Interviewer: The target is a DUF222 domain-containing protein from Micrococcaceae, possibly just one domain of it: MRTTRQHLIVAQTVNAISKGQPGVPYVTALSDGWLLSAPTGSKRICHTVEEVWAAVISVFTDPSLLSRLLKHQQAYADDPDNEGLPARTAQVGSGLTARAAV

The starting design is an antibody Fv: VH: QVQLVQSGAEVKKPGASVKVSCKAFGYTFTNYFIHWVRQAPGQGLEWVGWIFPSSGKTKYAQKFQGRVTMTRDTSISTAYMELSRLRSDDTAVYYCAREQNDDYFLSLEVWGQGTMVTVSS VL: DIQMTQSPSSVSASVGDRVTIACRASQDVEDDLNWYQQRPGKAPQLLIYAASSLQSGVPSRFSGSGSGTDFTLTINSLQPEDFATYYCQQNLEDPLTFGGGTKLEIK

Backbone model:
């Protein structure tokens, strides 16, 4: 994944799935990765989709909220209208979220 | 069933503006980049720019910077390209095209039928 | 910006012939190279992506090869519907750039 356009699609997907949760960082595309901006004002840069999801997942301290995130990720990945990079992005997230929920 | 349908032909005078529409069918409009590409009569393909309908973010080729504005209305799955201060060398067919959203390889896989814009005095 | 150069600008050929079309990039584009077919009066259509991968529905008589800076489109056993203009296009970086086109005409 080498283009800013691909990074924009990933950012949009993560933001759409994680939206509505307190404390979730907002994901902005960079040419070589992503900028994550927490509501607190703290910022970090991620270089992989896995790093982006790890940061998002880390704010979900309640098991029921993690389960809801997992369901949103799976529903997004399974929606035939989200094929390609959106679905792949959601699939990476669901794998990490399922591991965190155990 | 994925389709892009563009607005009809336009005839304009130099100095005017034109706004071309591109309505998307059969897919999630906000998940794919829309590119605009033009073709002057008897000439090759020239990239004008792209819009990402989710955010409205745009990027334009340098030669159009300051004269082109790309917008969208997500409620009707429609992208727009407006070109201002038209000159005779803006006479071309203007295409919208949907970019594939793959992990590795990108291409303009679905094209609108084209909109002829003629600029003449 | 990456400039794309196609050759030849036009080719005359007969049904059944093999034709090759060359595309050269001004710098390394890896395999981020697409080919489009444009029939007269129609919009372009994606033919090949990733230098050598056929788009769904494209006949196997079309093939693409190359990587880096030098690419080739080959059409084996030309059919009447293949008389069109062909464009290469790099997608490694913005601005997207196209070759100048190769017009394939019936002899």
């Amino acid at each position: 994944m080498r283009t800013t356009r691909q990074h924009l699609i990933v950012a949009q997907t993560v933001n759409a799935i994680s939206k509505g949760q307190p404390g979730v960082p907002y994901v902005t595309a960079l040419s070589d990765g992503w900028l994550l901006s927490a509501p607190t004002g703290s910022k970090r840069i991620c270089h992989t989709v896995e790093e982006v999801w790890a940061a998002v997942i880390s704010v979900f301290t309640d098991p029921s909220l993690l389960s809801r995130l997992l369901k949103h990720q799976q529903a997004y990945a399974d929606d035939p209208d989200n094929e390609g990079l959106p679905a792949r992005t959601a699939q990476v997230g669901s794998g990490l979220t399922a591991r965190a929920a155990v | 069933q994925v389709q892009l349908v563009q607005s009809g032909a336009e005839v304009k005078k130099p100095g005017a503006s034109v706004k071309v529409s591109c309505k998307a069918f059969g897919y999630t409009f906000t998940n794919y980049f829309i590119h605009w590409v033009r073709q002057a009569p008897g000439q090759g393909l020239e990239w004008v720019g792209w819009i990402f309908p989710s955010s409205g973010k745009t990027k334009y080729a340098q030669k159009f910077q300051g004269r082109v504005t790309m917008t969208r209305d997500t409620s009707i799955s429609t992208a727009y390209m407006e070109l201002s201060r038209l000159r005779s060398d803006d006479t071309a067919v203007y295409y919208c095209a949907r970019e594939q959203n793959d992990d590795y390889f990108l291409s303009l896989e679905v094209w609108g039928q084209g909109t002829m814009v003629t600029v003449s005095s | 910006d990456i400039q794309m150069t196609q050759s030849p600008s036009s080719v005359s050929a007969s049904v059944g012939d093999r034709v090759t079309i060359a595309c050269r990039a001004s710098q390394d584009v890896e395999d981020d190279l697409n080919w489009y077919q444009q029939r007269p009066g129609k919009a372009p259509q994606l033919l090949i992506y990733a230098a050598s991968s056929l788009q769904s529905g494209v006949p196997s008589r079309f093939s693409g090869s190359g990587s880096g800076t030098d690419f080739t489109l080959t059409i084996n056993s030309l059919q009447p519907e293949d008389f069109a203009t062909y464009y290469c296009q790099q997608n490694l970086e913005d601005p997207l750039t196209f070759g100048g086109g190769t017009k394939l005409e019936i002899k």

How does it sit on the target?

Designer: Nothing here has been made or tested; structures and binding effects alike are predictions. Numbering runs sequentially along each chain, with no antibody scheme.

The Fv surrounds a helix near the target's N terminus. VH Phe33, His35 and Trp50 flank target Arg5, which forms salt bridges with VH Glu99 and VL Asp94. VH Phe33 and Phe52 cover target Leu8 and Ile9, while VL Glu30 and Asp32 pair with target Arg2. CDR-H1 and CDR-H3 also reach a second target segment, from Asp81 to Arg88. This design is our first reference, meaning the best so far.

Interviewer: Weaker or stronger: the binder with VL D31W?

Designer: Much weaker, by prediction. VL Asp31 in CDR-L1 only grazes target Arg2, yet with tryptophan the complex cannot be modelled reliably. A negative charge near that arginine may matter, but so faint a contact does not explain the size of the drop.

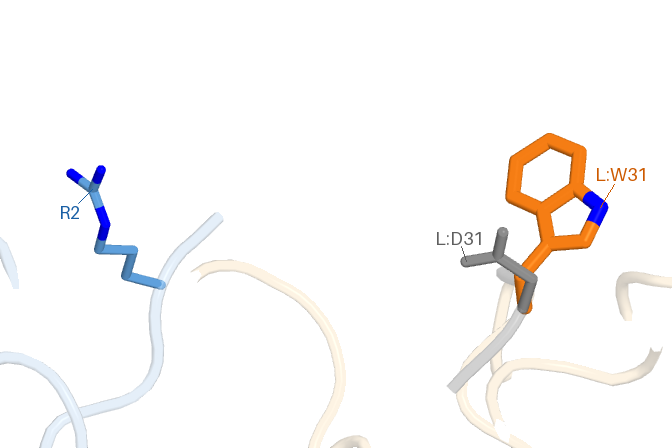
VL D31W beside target Arg2, with the old side chain gray, the new one orange and target residues blue. The close-ups each come from a single predicted structure, whose polar contacts are dashed; a bond that most other predictions lack is treated as absent in the text.

Interviewer: What happens to binding in the VH N101E variant?

Designer: It is predicted to fall sharply. VH Asn101 in CDR-H3 shares a backbone-to-backbone hydrogen bond with target Leu85, and the variant has no dependable placement. Glutamate has the same backbone, so the likely trouble is its longer, charged side chain near the target's acidic loop.

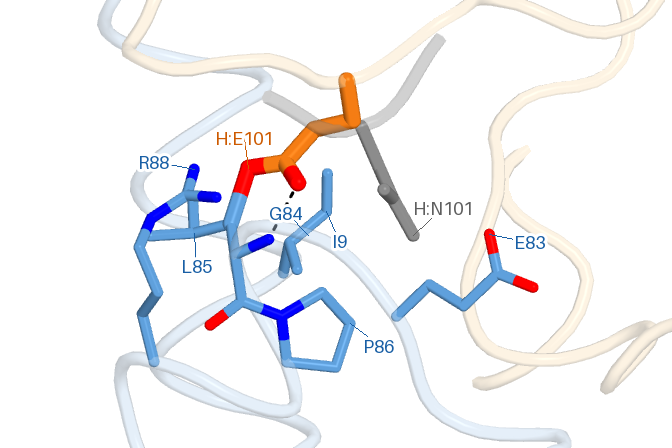
VH N101E with target Ile9, Glu83, Gly84, Leu85, Pro86 and Arg88.

Interviewer: Describe the binding consequence of VH F33E.

Designer: Decline, predicted to be large. VH Phe33 in CDR-H1 rests against target Arg5, Leu8 and Ile9, and with glutamate no convincing arrangement emerges. An acid might seem suited to the arginine, but it probably puts a charge against leucine and isoleucine, which favor a nonpolar partner.

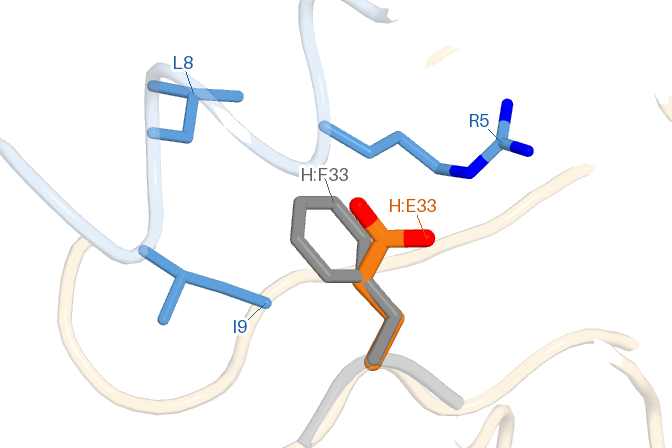
VH F33E laid onto the reference's pose, with target Arg5, Leu8 and Ile9.

Interviewer: Does VH F52P make this a better or a worse binder?

Designer: A far worse one in the predictions. VH Phe52 in CDR-H2 lies across target Leu8, Ile9 and Gln12; where the proline variant sits is uncertain. Proline removes the broad aromatic surface and restricts the backbone, so it may both uncover the helix and distort the loop.

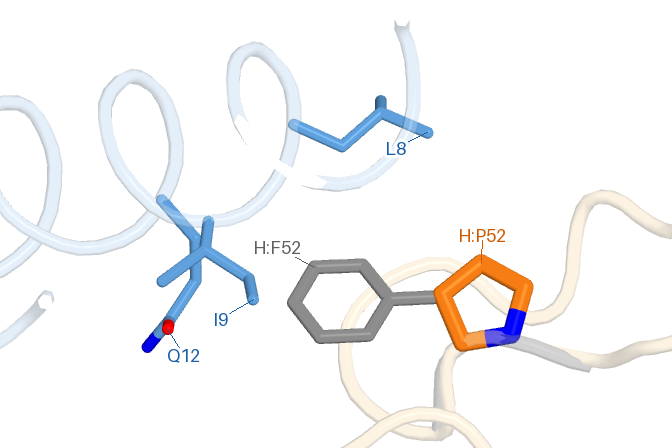
VH F52P overlaid on the reference's pose, with target Leu8, Ile9 and Gln12.

Interviewer: Is the binder weaker or stronger with VH T28R?

Designer: Much stronger, as computed. VH Thr28 in CDR-H1 hydrogen-bonds to the backbone of target Asp81. Arginine lies along that residue, forms salt bridges with target Asp79 and Asp81, and hydrogen-bonds to target Asn82. A long, positive side chain appears well matched to this acidic loop. Elsewhere, VH Asn101 gains a hydrogen bond to the backbone of target Glu83, and VH Asp102 a salt bridge with target Arg88. This design becomes the reference.

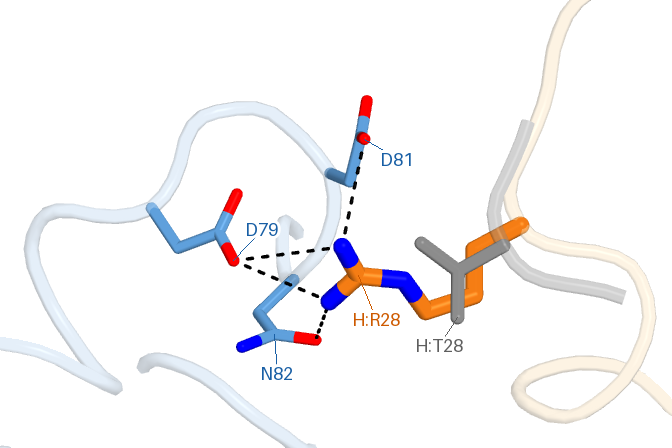
VH T28R with target Asp79, Asp81 and Asn82.

Interviewer: What happens to binding when VL L92Y is added?

Designer: It is expected to go up. VL Leu92 in CDR-L3 hardly reaches target Thr3. Tyrosine settles against target Arg2 and hydrogen-bonds to it through its own backbone. The ring plausibly gives the arginine a broader surface to lie on. The mutation joins the reference.

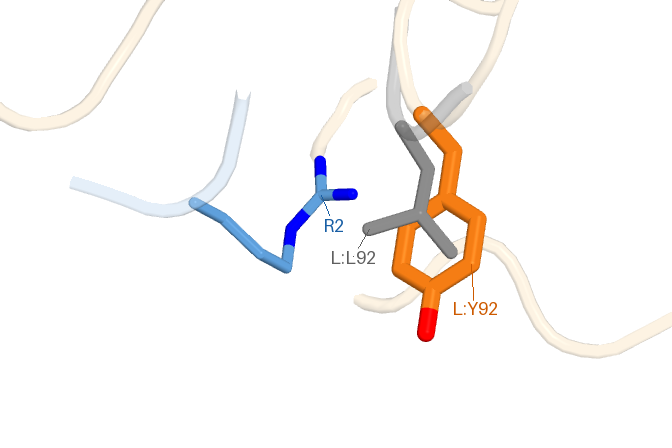
VL L92Y with target Arg2.

Interviewer: What is the consequence of VH S54D/S55E/Y104K?

Designer: Improvement, by prediction. In CDR-H2, VH Asp54 keeps serine's contact with target Gln12 and adds a hydrogen bond, and the backbone of VH Thr30 now bonds to that glutamine too. VH position 55 has no lasting target contact before or after, and VH position 104 in CDR-H3 only brushes target Gln6 either way. The new hydrogen bonds are a plausible explanation, but no mutation can be credited separately. All three are carried into the reference.

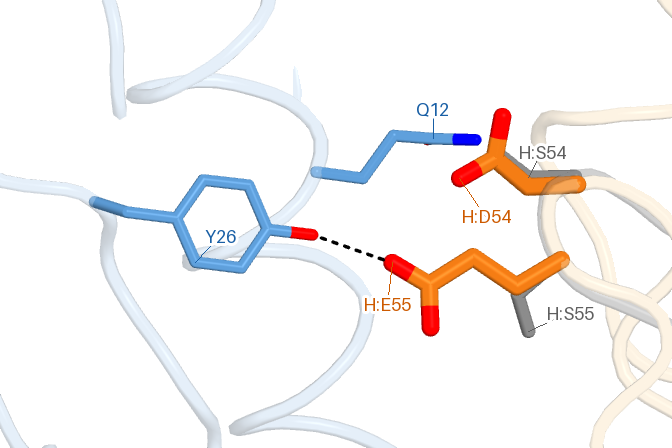
VH S54D/S55E with target Gln12 and Tyr26.

Interviewer: Would you assess VH K57W as a better or a worse binder?

Designer: A much worse binder, as modelled. VH Lys57 in CDR-H2 leans on target Leu8, and so does the tryptophan. The contacts leave the loss unexplained.

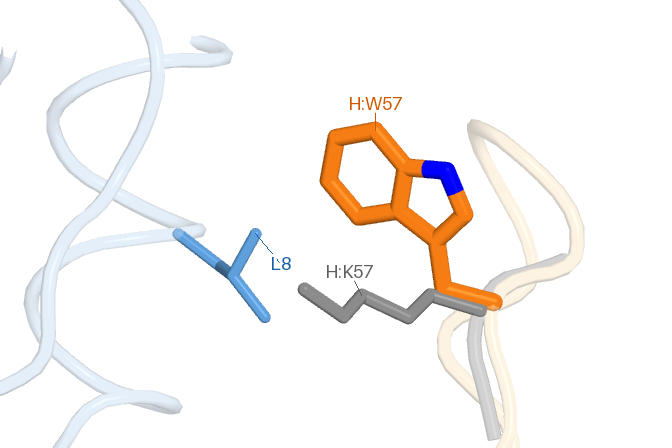
VH K57W with target Leu8.

Interviewer: Weaker or stronger with VH F33M?

Designer: Neither; predicted binding is about the same. Methionine keeps phenylalanine's contacts with target Arg5 and Leu8, though not Ile9. Taken with the glutamate design, this suggests that nonpolar character matters more here than an aromatic ring. The reference keeps VH Phe33.

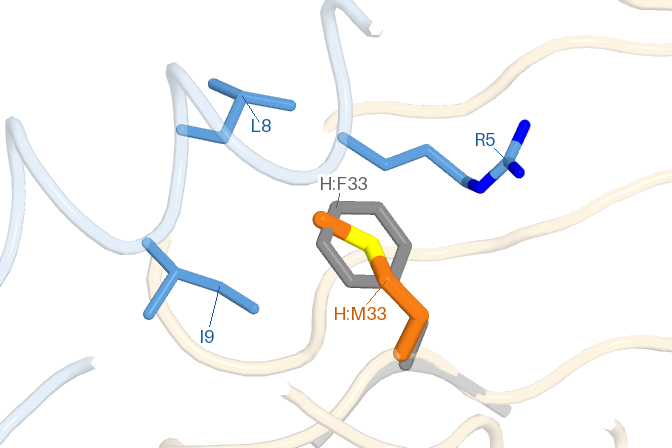
VH F33M with target Arg5, Leu8 and Ile9.

Interviewer: What happens to binding with VH K104S/L106H plus VL N91Y?

Designer: It is predicted to drop steeply. VH Ser104 skims target Gln6, as lysine does. VH Leu106 in CDR-H3 contacts target Thr3 and Gln6, whereas histidine keeps only the latter. VL Asn91 in CDR-L3 hydrogen-bonds to target Arg5, while tyrosine finds no stable contact.

VH Tyr32 gains a hydrogen bond to target Glu83, but those from VH Asp54, VH Asn101 and VL Tyr92 to target Gln12, Glu83 and Arg2, respectively, disappear. The fit seems widely disturbed, and the blame cannot be assigned to one mutation.

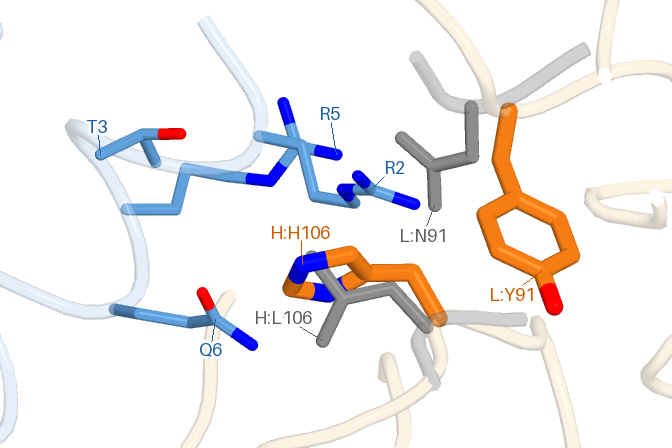
VH L106H and VL N91Y with target Arg2, Thr3, Arg5 and Gln6.

Interviewer: Give me a verdict on the effect of VH R28Y.

Designer: Decline, in the predictions. Tyrosine lies against target Asp79, Asp81 and Asn82 and hydrogen-bonds to Asp79, but arginine's salt bridges are gone. VH Asn31, Asp54 and Asn101 also lose hydrogen bonds, although VH Tyr32 gains one to target Glu83. Covering this loop apparently does less than complementing its charge.

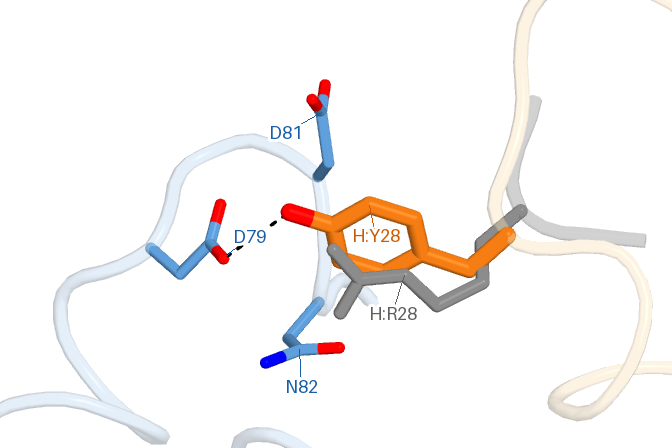
VH R28Y with target Asp79, Asp81 and Asn82.

Interviewer: Does VH F33W with VL D32E/L96D give a better or a worse binder?

Designer: A far worse one is predicted. In the reference, VH Phe33 covers target Arg5, Leu8 and Ile9, VL Asp32 in CDR-L1 forms a salt bridge with target Arg2, and VL Leu96 in CDR-L3 just reaches target Arg5. The variant has no trustworthy bound structure. A bulkier ring, a longer acid or a newly buried charge could each be responsible.

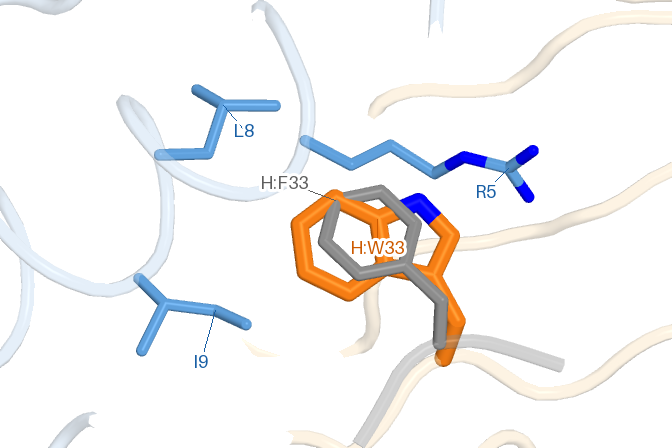
VH F33W with target Arg5, Leu8 and Ile9.

Interviewer: Weaker or stronger: VH R28T/N101E with VL V29I?

Designer: Far weaker, as computed, and its position on the target is unclear. The design gives up the arginine that pairs with target Asp79 and Asp81, and the asparagine that bonds to the backbone of target Glu83 and Leu85. VL Val29 in CDR-L1 has no persistent contact to lose. Both VH replacements are the poorer choice in earlier single comparisons, so they probably contribute; the effect of VL V29I is unknown.

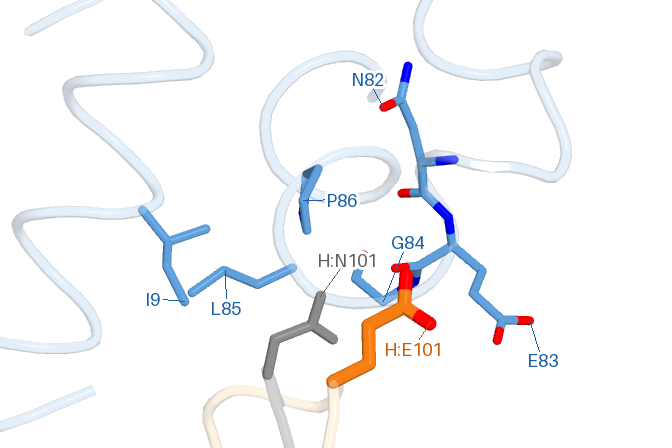
VH N101E laid onto the reference's pose, with target Ile9 and Asn82 through Pro86.

Interviewer: What happens to binding in the VH L106S variant?

Designer: It is expected to go down. Serine loses leucine's contacts with target Thr3 and Gln6 and only grazes target Arg5. The CDR-H1 contacts change as well: VH Arg28 trades its salt bridge with target Asp81 for a backbone hydrogen bond, VH Thr30 releases target Gln12, and VH Asn31 exchanges its bond to target Asp81 for bonds to Gln12 and Tyr76. Leucine's nonpolar bulk may help seat the helix.

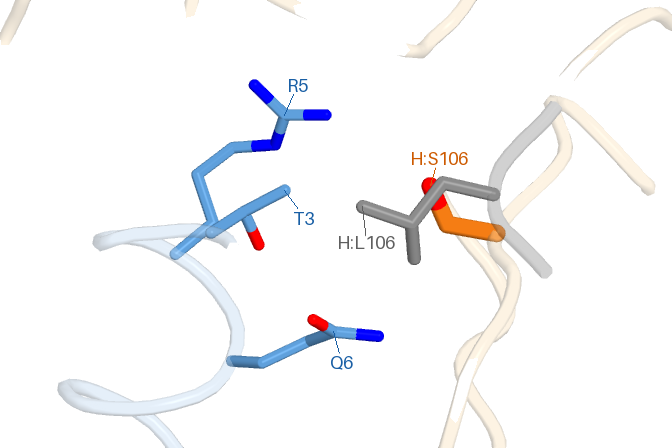
VH L106S with target Thr3, Arg5 and Gln6.

Interviewer: Sum up VH R28Y/K57I/D102I.

Designer: Decline, and a large one by prediction. VH Tyr28 touches target Asp79 and Asp81 and hydrogen-bonds to the former, without arginine's salt bridges. VH Ile57 still meets target Leu8. In CDR-H3, VH Ile102 merely brushes target Gly84, losing aspartate's salt bridge with target Arg88 and backbone bond to target Gln6.

VH Asn31, Asn101 and Asp103 lose hydrogen bonds too, while VH Tyr32 gains one to the backbone of target Asp81 and VH Asn101 meets target Pro86. Lost charge pairing is a reasonable explanation, though this design does not separate the mutations.

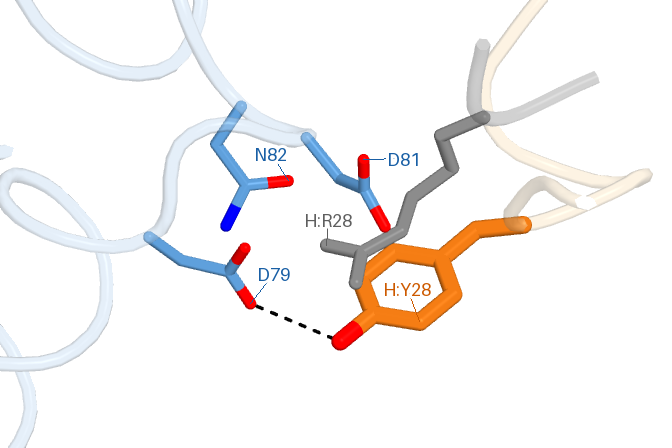
VH R28Y with target Asp79, Asp81 and Asn82.

Interviewer: Which design is best overall?

Designer: The one carrying VH T28R/S54D/S55E/Y104K and VL L92Y. It is predicted to bind far better than the start, and its interface is modelled with confidence: VH: QVQLVQSGAEVKKPGASVKVSCKAFGYRFTNYFIHWVRQAPGQGLEWVGWIFPDEGKTKYAQKFQGRVTMTRDTSISTAYMELSRLRSDDTAVYYCAREQNDDKFLSLEVWGQGTMVTVSS VL: DIQMTQSPSSVSASVGDRVTIACRASQDVEDDLNWYQQRPGKAPQLLIYAASSLQSGVPSRFSGSGSGTDFTLTINSLQPEDFATYYCQQNYEDPLTFGGGTKLEIK

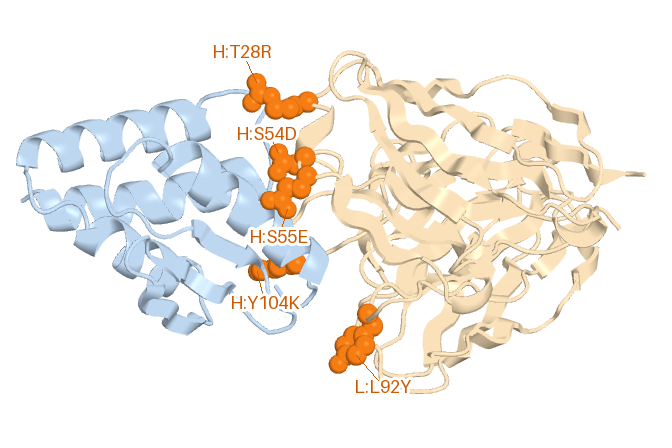
The whole final complex, with the target pale blue, the binder pale orange and side chains that differ from the start as orange spheres.

Interviewer: What does this target want from a binder?

Designer: The predictions favor nonpolar cover for its helix and locally matched charges around it. For target Leu8 and Ile9, that means VH Phe52 and phenylalanine or methionine at VH 33, with VH Leu106 against target Thr3 and Gln6. Target Arg5 sits among VH His35, Trp50 and Glu99 and VL Asn91 and Asp94, a mix of rings and polar partners.

They also favor arginine at VH 28 for the target's acidic loop, and tyrosine at VL 92 joining VL Asp32 at target Arg2. The best design has VH Asp102 and Asp103 facing target Arg88, and VH Asp54 at target Gln12, though their individual value is not isolated.

They disfavor glutamate at VH 33 or 101, proline at VH 52, serine at VH 106, and tryptophan at VH 57 or VL 31. That last position shows that even a residue with little direct contact can be costly to replace.